# Antibody mutations at a tryptophanase interface

The target is tryptophanase from Mycobacteriaceae.

Target sequence: MDDRAESDLAWELADLISPALTDRDRSRFYAAIGSGECYTAIDTALQTMAQQGAPITSELITKLTEWLGAYAHSADAPRLHELLRVIKSAGSAPRA

Starting antibody Fv, numbered sequentially along each chain: VH: QVQLVQSGAEVKKPGASVKVSCKASGYTFTSFPLHWVRQAPGQGLEWMGRIFTNSGEAKYAPRLQDRVTMTRDTSTSTVYMELSSLRSEDTAVYYCARLPVYNSGNVAVWGQGTTVTVSS VL: DVVMTQSPLSLPVTLGQPASISCKSSQSLKLYFLSDLLNWFQQRPGQSPRRLIYKADYRDSGVPDRFSGSGSGTDFTLKISRVEAEDVGVYYCMQDLQYPYTFGQGTRLEIK

Computed backbone of the complex, before any changes:
Amino acid sequence: MDDRAESDLAWELADLISPALTDRDRSRFYAAIGSGECYTAIDTALQTMAQQGAPITSELITKLTEWLGAYAHSADAPRLHELLRVIKSAGSAPRA
Amino acid sequence: QVQLVQSGAEVKKPGASVKVSCKASGYTFTSFPLHWVRQAPGQGLEWMGRIFTNSGEAKYAPRLQDRVTMTRDTSTSTVYMELSSLRSEDTAVYYCARLPVYNSGNVAVWGQGTTVTVSS
Amino acid sequence: DVVMTQSPLSLPVTLGQPASISCKSSQSLKLYFLSDLLNWFQQRPGQSPRRLIYKADYRDSGVPDRFSGSGSGTDFTLKISRVEAEDVGVYYCMQDLQYPYTFGQGTRLEIK
């Protein structure tokens, strides 16, 4: 996945979780993406969604799977794969 | 109003199992995970685990992982915590709790607690 | 496991005076650049716990504004600006950054 695709994914995740974030955390999240910290922003979003069972679309799951494939040899890969597995498990729930 | 109502007190012998229920109402049951927390007499709080109510997937405290099982029934909006091979140190009040973080307008809610006494 | 250490463990306070409870974690509770994952709970005598604060400094709905949280990283504080009689009880911090979630030992607040 190239830098532009990673940045686009980071912005999409930001928009997904933004309504649940406080103003302070929302600002910090967007600032991290704007400064080029897209990998860390995606990692942060995954941890956030995995903890609370935030909803996710199958399209976004596909994009995240492709993103993880680009990092298959990273020391983070096992942890990030587990986060995505948890998000998939929780993300089928309706949210009120 | 959001409410978590737990099953009644239990008295058990060492080596037995106990299964405590927690019925949720007043919100969409499958939208929030539920936690179990226990408190031995005169002691602090100990997190036991969390279950995602939509999928049934649970995460347990490593100290209890061999003996605890959490399940749910979406048709009755109820979660269950089963603790096996009971010991006297398992004597405690057992709480279920909803502890939202991302939905800042949603308040935390605790069940009333279930006293489990393990005595020989 | 993340160890949560509270001080003091016993806190006698005069009605109407401020109170301050410290909670220290054995590792940072910061989720990268987001808010710290630190909660404060109150347990009145004979009652279930009640969440006061989440994400270090956000009050839960219905919690009086005399309760405030602060701190970041490993050092956190719960403050009660003006202690009232109904504030008697035990206060616990809890981290929810990583499994297993862990509580501090509790701080017993008493009116002297």

All structures and outcomes here are computed, and none has been checked by experiment.

## 1. Heavy-chain F52->V

F52 in CDR-H2 packs against target G53, V86 and A90. With valine, the variant is a poorer predicted binder than the start. The new residue cannot be placed reliably, but it is probably too short to cover this nonpolar patch.

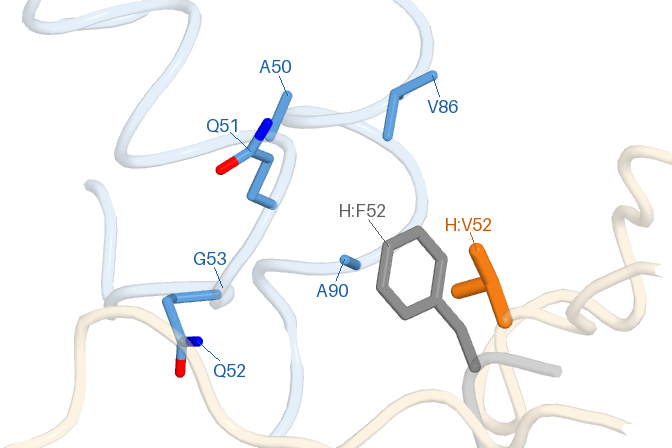
Heavy-chain F52->V near target G53, V86 and A90, with the old side chain gray, the new one orange and target residues blue. The close-ups each come from a single predicted structure, whose polar contacts are dashed; the discussion ignores those that don't recur across predictions.

## 2. Light-chain Y32->N

Y32 in CDR-L1 lies against target T40, D43 and T44 and hydrogen-bonds to D43 and Q47. The mutation is predicted to be advantageous, giving a new running best. Asparagine still touches T40 and now hydrogen-bonds to T44, so a compact polar group may suit these threonines better than a bulky ring.

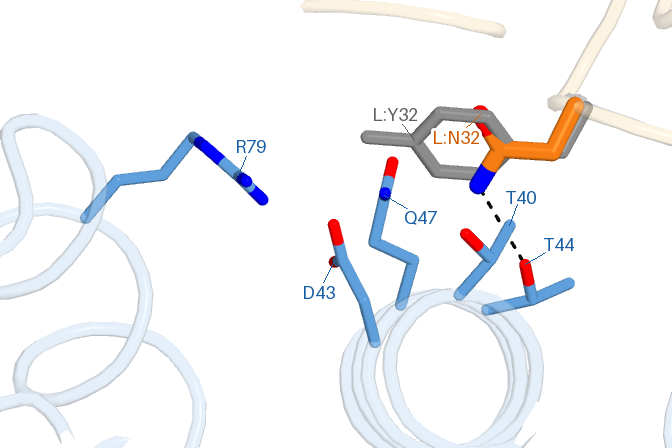
Light-chain Y32->N beside target T40, D43, T44 and Q47.

## 3. Heavy-chain S31->A

S31 in CDR-H1 only grazes target Q52 and R95. Alanine is predicted to be tolerated, without benefit, and is not kept. It still brushes R95, suggesting that the serine hydroxyl contributes little.

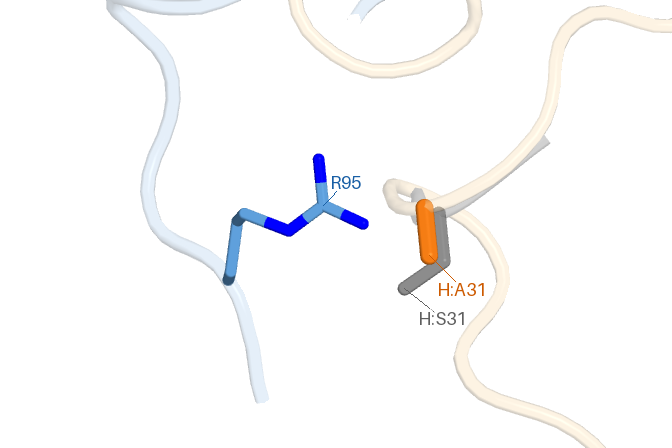
Heavy-chain S31->A near target R95.

## 4. Heavy-chain E57->D

E57 in CDR-H2 forms a salt bridge with target R85 and a hydrogen bond with S89. Predicted binding is essentially unchanged, and glutamate stays. The shorter aspartate loses the hydrogen bond but keeps the salt bridge, so charge may matter more than reach.

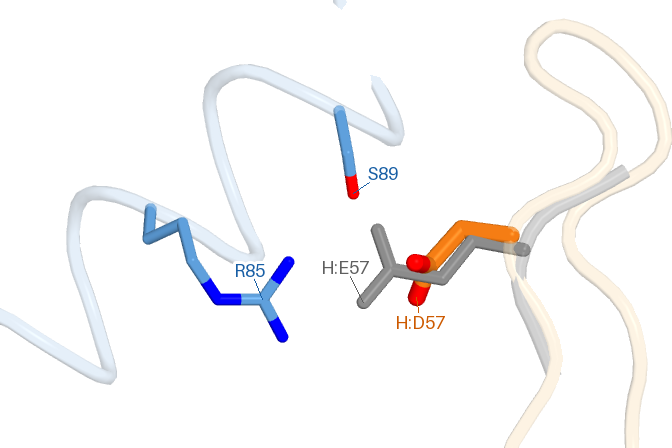
Heavy-chain E57->D with target R85 and S89.

## 5. Heavy-chain P100->L

P100 in CDR-H3 has no consistent target contact. The leucine variant is a better predicted binder and becomes the running best. Leucine lightly touches target Q51 and Q52, while light-chain F33 gains a backbone hydrogen bond to target R28. Such light contact hardly explains the gain; removing proline's backbone constraint may help.

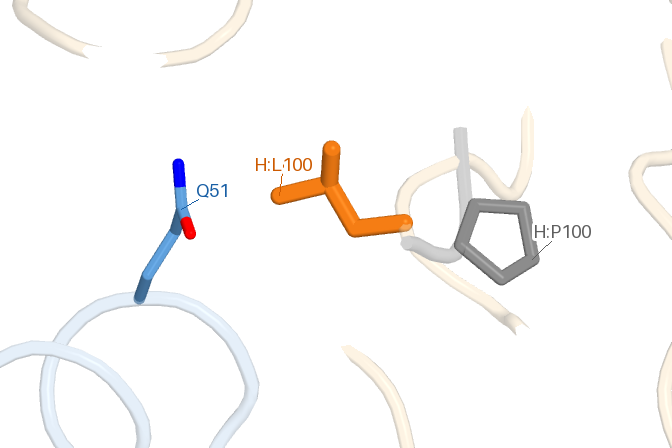
Heavy-chain P100->L near target Q51.

## 6. Light-chain N32->G

N32 rests on target T40 and hydrogen-bonds to T44. Glycine is predicted to be damaging, so asparagine remains. Both contacts disappear, which suggests that asparagine offers useful interactions as well as smaller size.

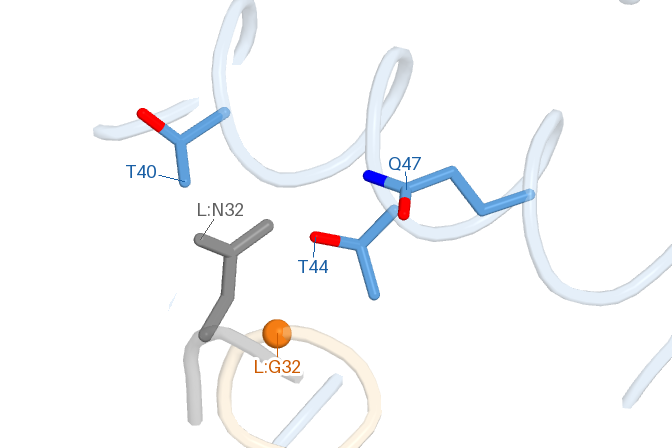
Light-chain N32->G beside target T40, T44 and Q47.

## 7. Light-chain F33->M and L97->T

F33 in CDR-L1 nestles among target R28, F29, A32, T40, A41 and T44, while L97 in CDR-L3 skims target Q51. Together the mutations give a poorer predicted binder, and neither is kept. Methionine loses A41 and the backbone hydrogen bond to R28, and threonine makes no lasting contact. Losing the ring is a plausible cause, but the two effects cannot be separated.

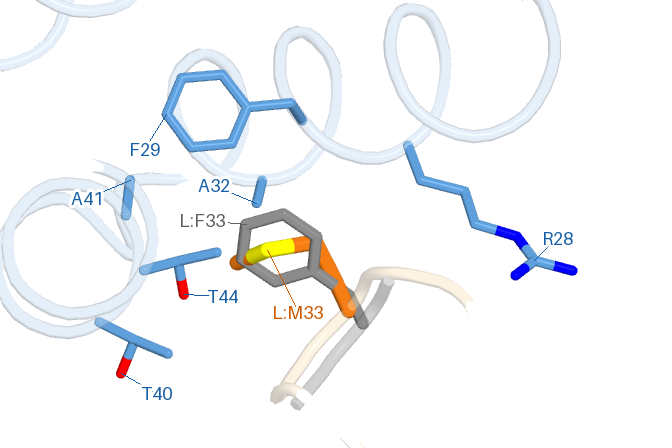
Light-chain F33->M among target R28, F29, A32, T40, A41 and T44.

## 8. Heavy-chain S55->Y and L100->S

S55 in CDR-H2 hydrogen-bonds to the backbone of target S89, and L100 brushes target Q51 and Q52. This pair is predicted to be damaging and is dropped. Tyrosine trades the hydrogen bond for packing against target S92, while serine at 100 loses touch with the target. Either loss could be responsible.

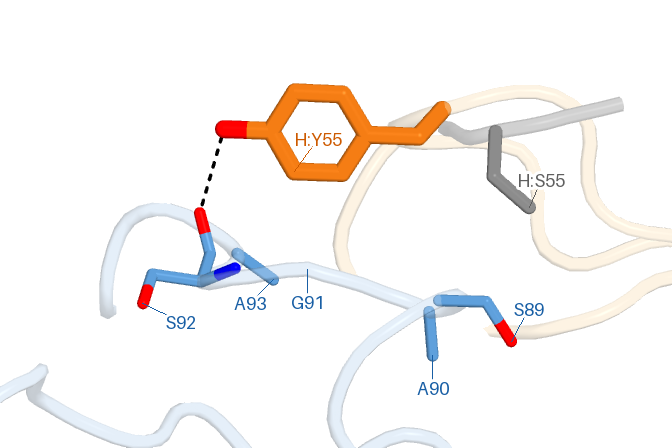
Heavy-chain S55->Y near target S89, A90 and S92.

## 9. Heavy-chain S55->V and light-chain L31->R

S55 bonds to the target's S89 backbone, and L31 in CDR-L1 sits against target T44 and Q47. The result is a poorer predicted binder, leaving the running best unchanged. Arginine retains the packing and adds hydrogen bonds to target Q47 and Q51, whereas valine touches target A90 and loses serine's bond. Both variants lacking this hydroxyl fare worse, hinting that it matters, though neither isolates it.

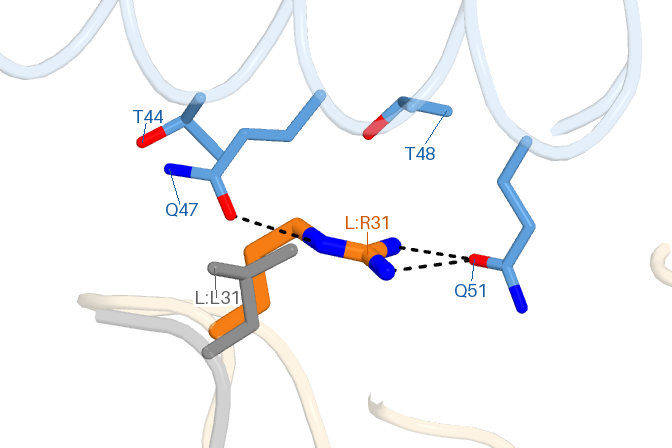
Light-chain L31->R with target T44, Q47 and Q51.

## 10. Heavy-chain N54->T and light-chain L37->N

N54 in CDR-H2 hydrogen-bonds to the backbone of target A90; L37 in CDR-L1 has no stable target contact. The combination is predicted to be advantageous, and both mutations enter the running best. Threonine preserves the bond, and N37 likewise stays off the target. Elsewhere, heavy-chain P33 and L100 now pack against target Q52, and the heavy-chain S31 backbone bonds to target R95. The benefit may come from loop positioning, through either mutation or both.

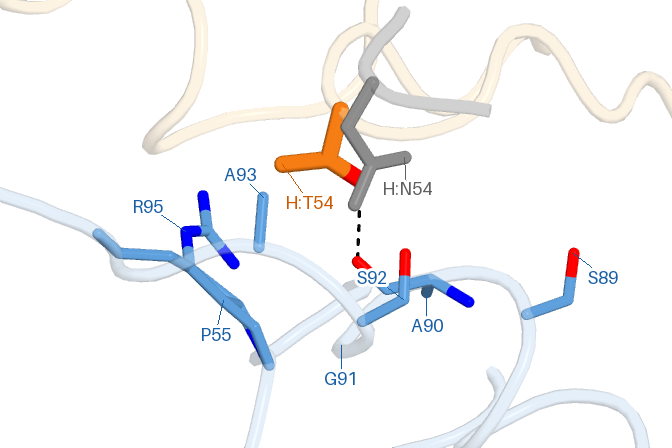
Heavy-chain N54->T near target S89, A90 and R95.

## 11. Light-chain F33->Y

F33 spans target R28, F29 and A32 on one side and T40, A41 and T44 on the other. Adding a hydroxyl yields a poorer predicted binder, so phenylalanine stays. Tyrosine holds the first group but loses the second, probably because the site cannot easily accommodate its polar tip.

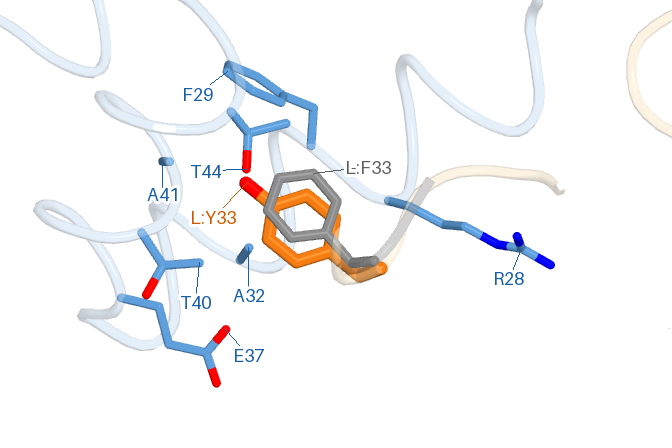
Light-chain F33->Y among target R28, F29, A32, T40, A41 and T44.

## 12. Light-chain Y58->W

Y58 in CDR-L2 leans on target T22 and R24 and hydrogen-bonds to the R24 backbone. Tryptophan is predicted to be damaging and is not adopted. Only the T22 contact survives, suggesting that the larger ring cannot reproduce tyrosine's fit and bonding geometry.

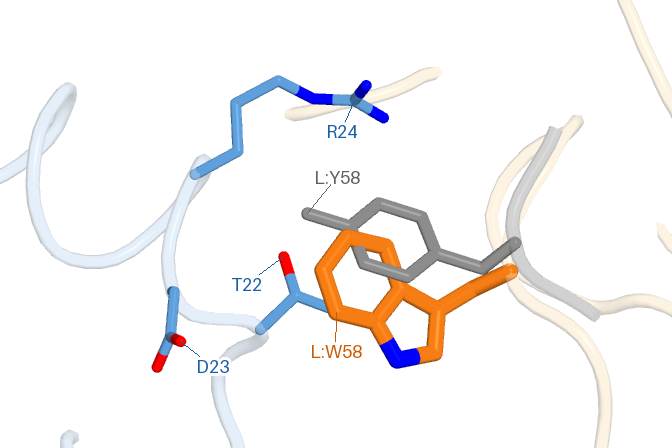
Light-chain Y58->W beside target T22, D23 and R24.

## 13. Light-chain D57->Q

D57 in CDR-L2 makes a salt bridge with target R24. The glutamine variant is a poorer predicted binder and is set aside. The neutral amide only grazes R24, so the lost charge pairing is the likely cost.

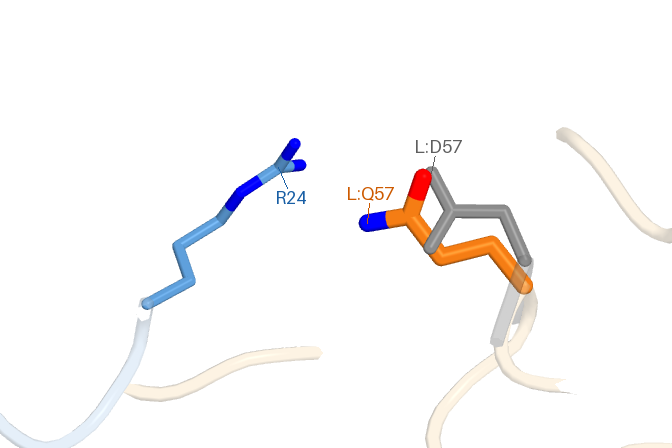
Light-chain D57->Q with target R24.

## 14. Light-chain Y54->P

The framework residue Y54 packs against target T22. Proline is predicted to be damaging, and tyrosine is retained. The T22 contact vanishes and heavy-chain contacts around target V86 and A90 rearrange, so proline may also shift how the whole antibody sits.

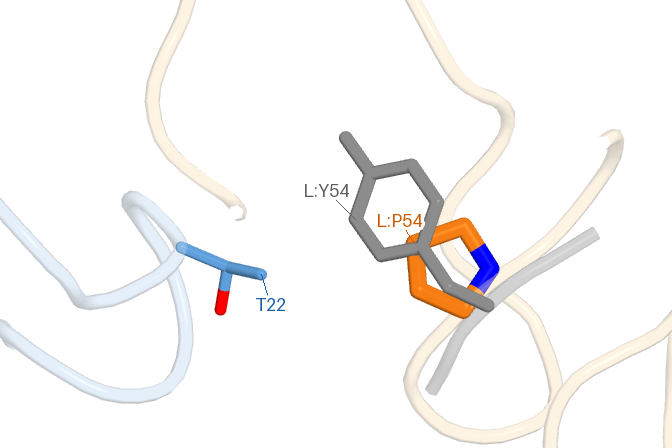
Light-chain Y54->P near target T22.

## 15. Heavy-chain N103->G

N103 in CDR-H3 hydrogen-bonds to the backbone of target P19 and touches A20. Glycine is predicted to be tolerated, about level with the running best, which keeps N103. Both contacts go, while heavy-chain Y102 picks up target T22. Either the lost contacts matter little or the new one compensates.

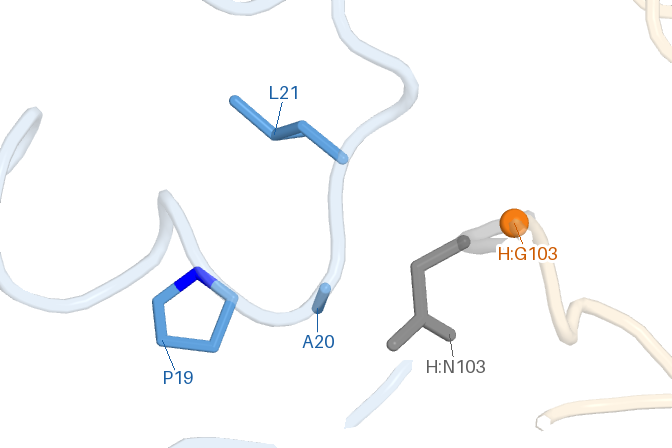
Heavy-chain N103->G beside target P19, A20 and L21.

## 16. Light-chain S35->F

S35 in CDR-L1 hydrogen-bonds to target R24 and D25, and its backbone also bonds to D25. This variant is a far poorer predicted binder and is discarded. Phenylalanine merely skims D25, and heavy-chain contacts with target Q52 and R95 are lost too. The ring cannot replace the hydroxyl's bonds and probably crowds this polar site.

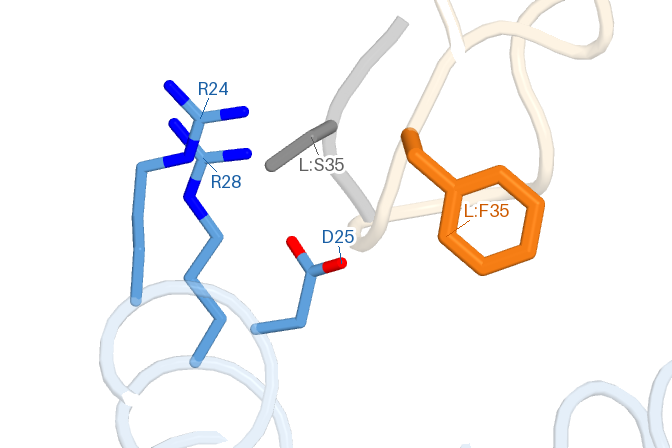
Light-chain S35->F near target R24, D25 and R28.

## 17. Light-chain L34->R

L34 in CDR-L1 is tucked against target D25, F29 and T44. Arginine is predicted to be severely damaging, so leucine stays. Its placement is too uncertain to assign contacts, but a long, charged side chain probably suits the space beside F29 badly, even with D25 nearby.

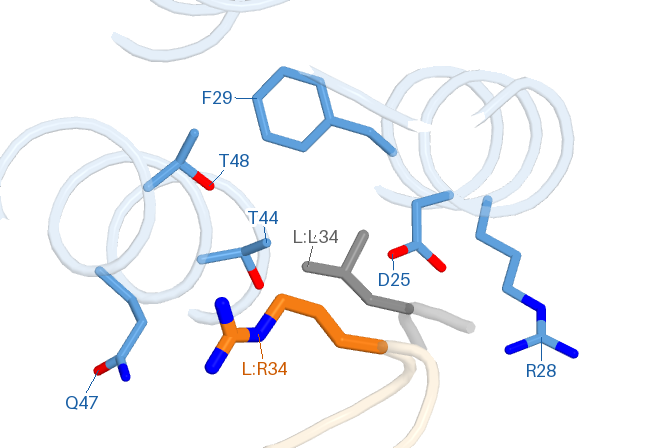
Light-chain L34->R among target D25, R28, F29 and T44.

## The overall best design

Variant 10 is the overall best and a far better predicted binder than the start. It carries heavy-chain N54->T and P100->L with light-chain Y32->N and L37->N, and its interface is modelled with confidence.

Final sequence: VH: QVQLVQSGAEVKKPGASVKVSCKASGYTFTSFPLHWVRQAPGQGLEWMGRIFTTSGEAKYAPRLQDRVTMTRDTSTSTVYMELSSLRSEDTAVYYCARLLVYNSGNVAVWGQGTTVTVSS VL: DVVMTQSPLSLPVTLGQPASISCKSSQSLKLNFLSDNLNWFQQRPGQSPRRLIYKADYRDSGVPDRFSGSGSGTDFTLKISRVEAEDVGVYYCMQDLQYPYTFGQGTRLEIK

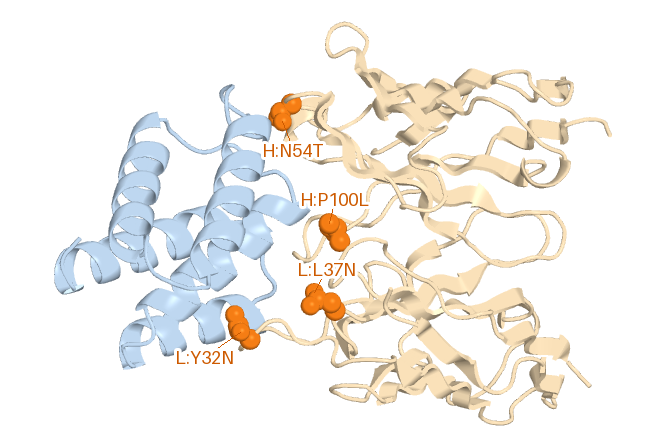
The final complex, with the target pale blue, the antibody pale orange and side chains that differ from the start as orange spheres.

## What this target wants from a binder

The predictions favor a closely fitted light-chain CDR-L1 against the target helices bearing D25, F29 and T44. That means a compact hydrogen-bonding residue at 32, phenylalanine at 33, nonpolar leucine at 34 and a small hydroxyl at 35. Around target T22 and R24, they favor light-chain tyrosines at 54 and 58 and a negative charge at 57.

On the heavy chain, they favor an aromatic ring at 52 against target V86 and A90, and leucine over proline at 100. Either acidic residue serves at 57, opposite target R85. Small polar residues at 54 and 55 bond to the target backbone, though the evidence there comes only from paired mutations. Heavy-chain 31 and 103 appear more forgiving.

The changes most worth avoiding are arginine at light-chain 34 and a bulky ring at light-chain 35, which carry the largest predicted penalties. Even conservative aromatic swaps at light-chain 33 and 58 are predicted to cost binding.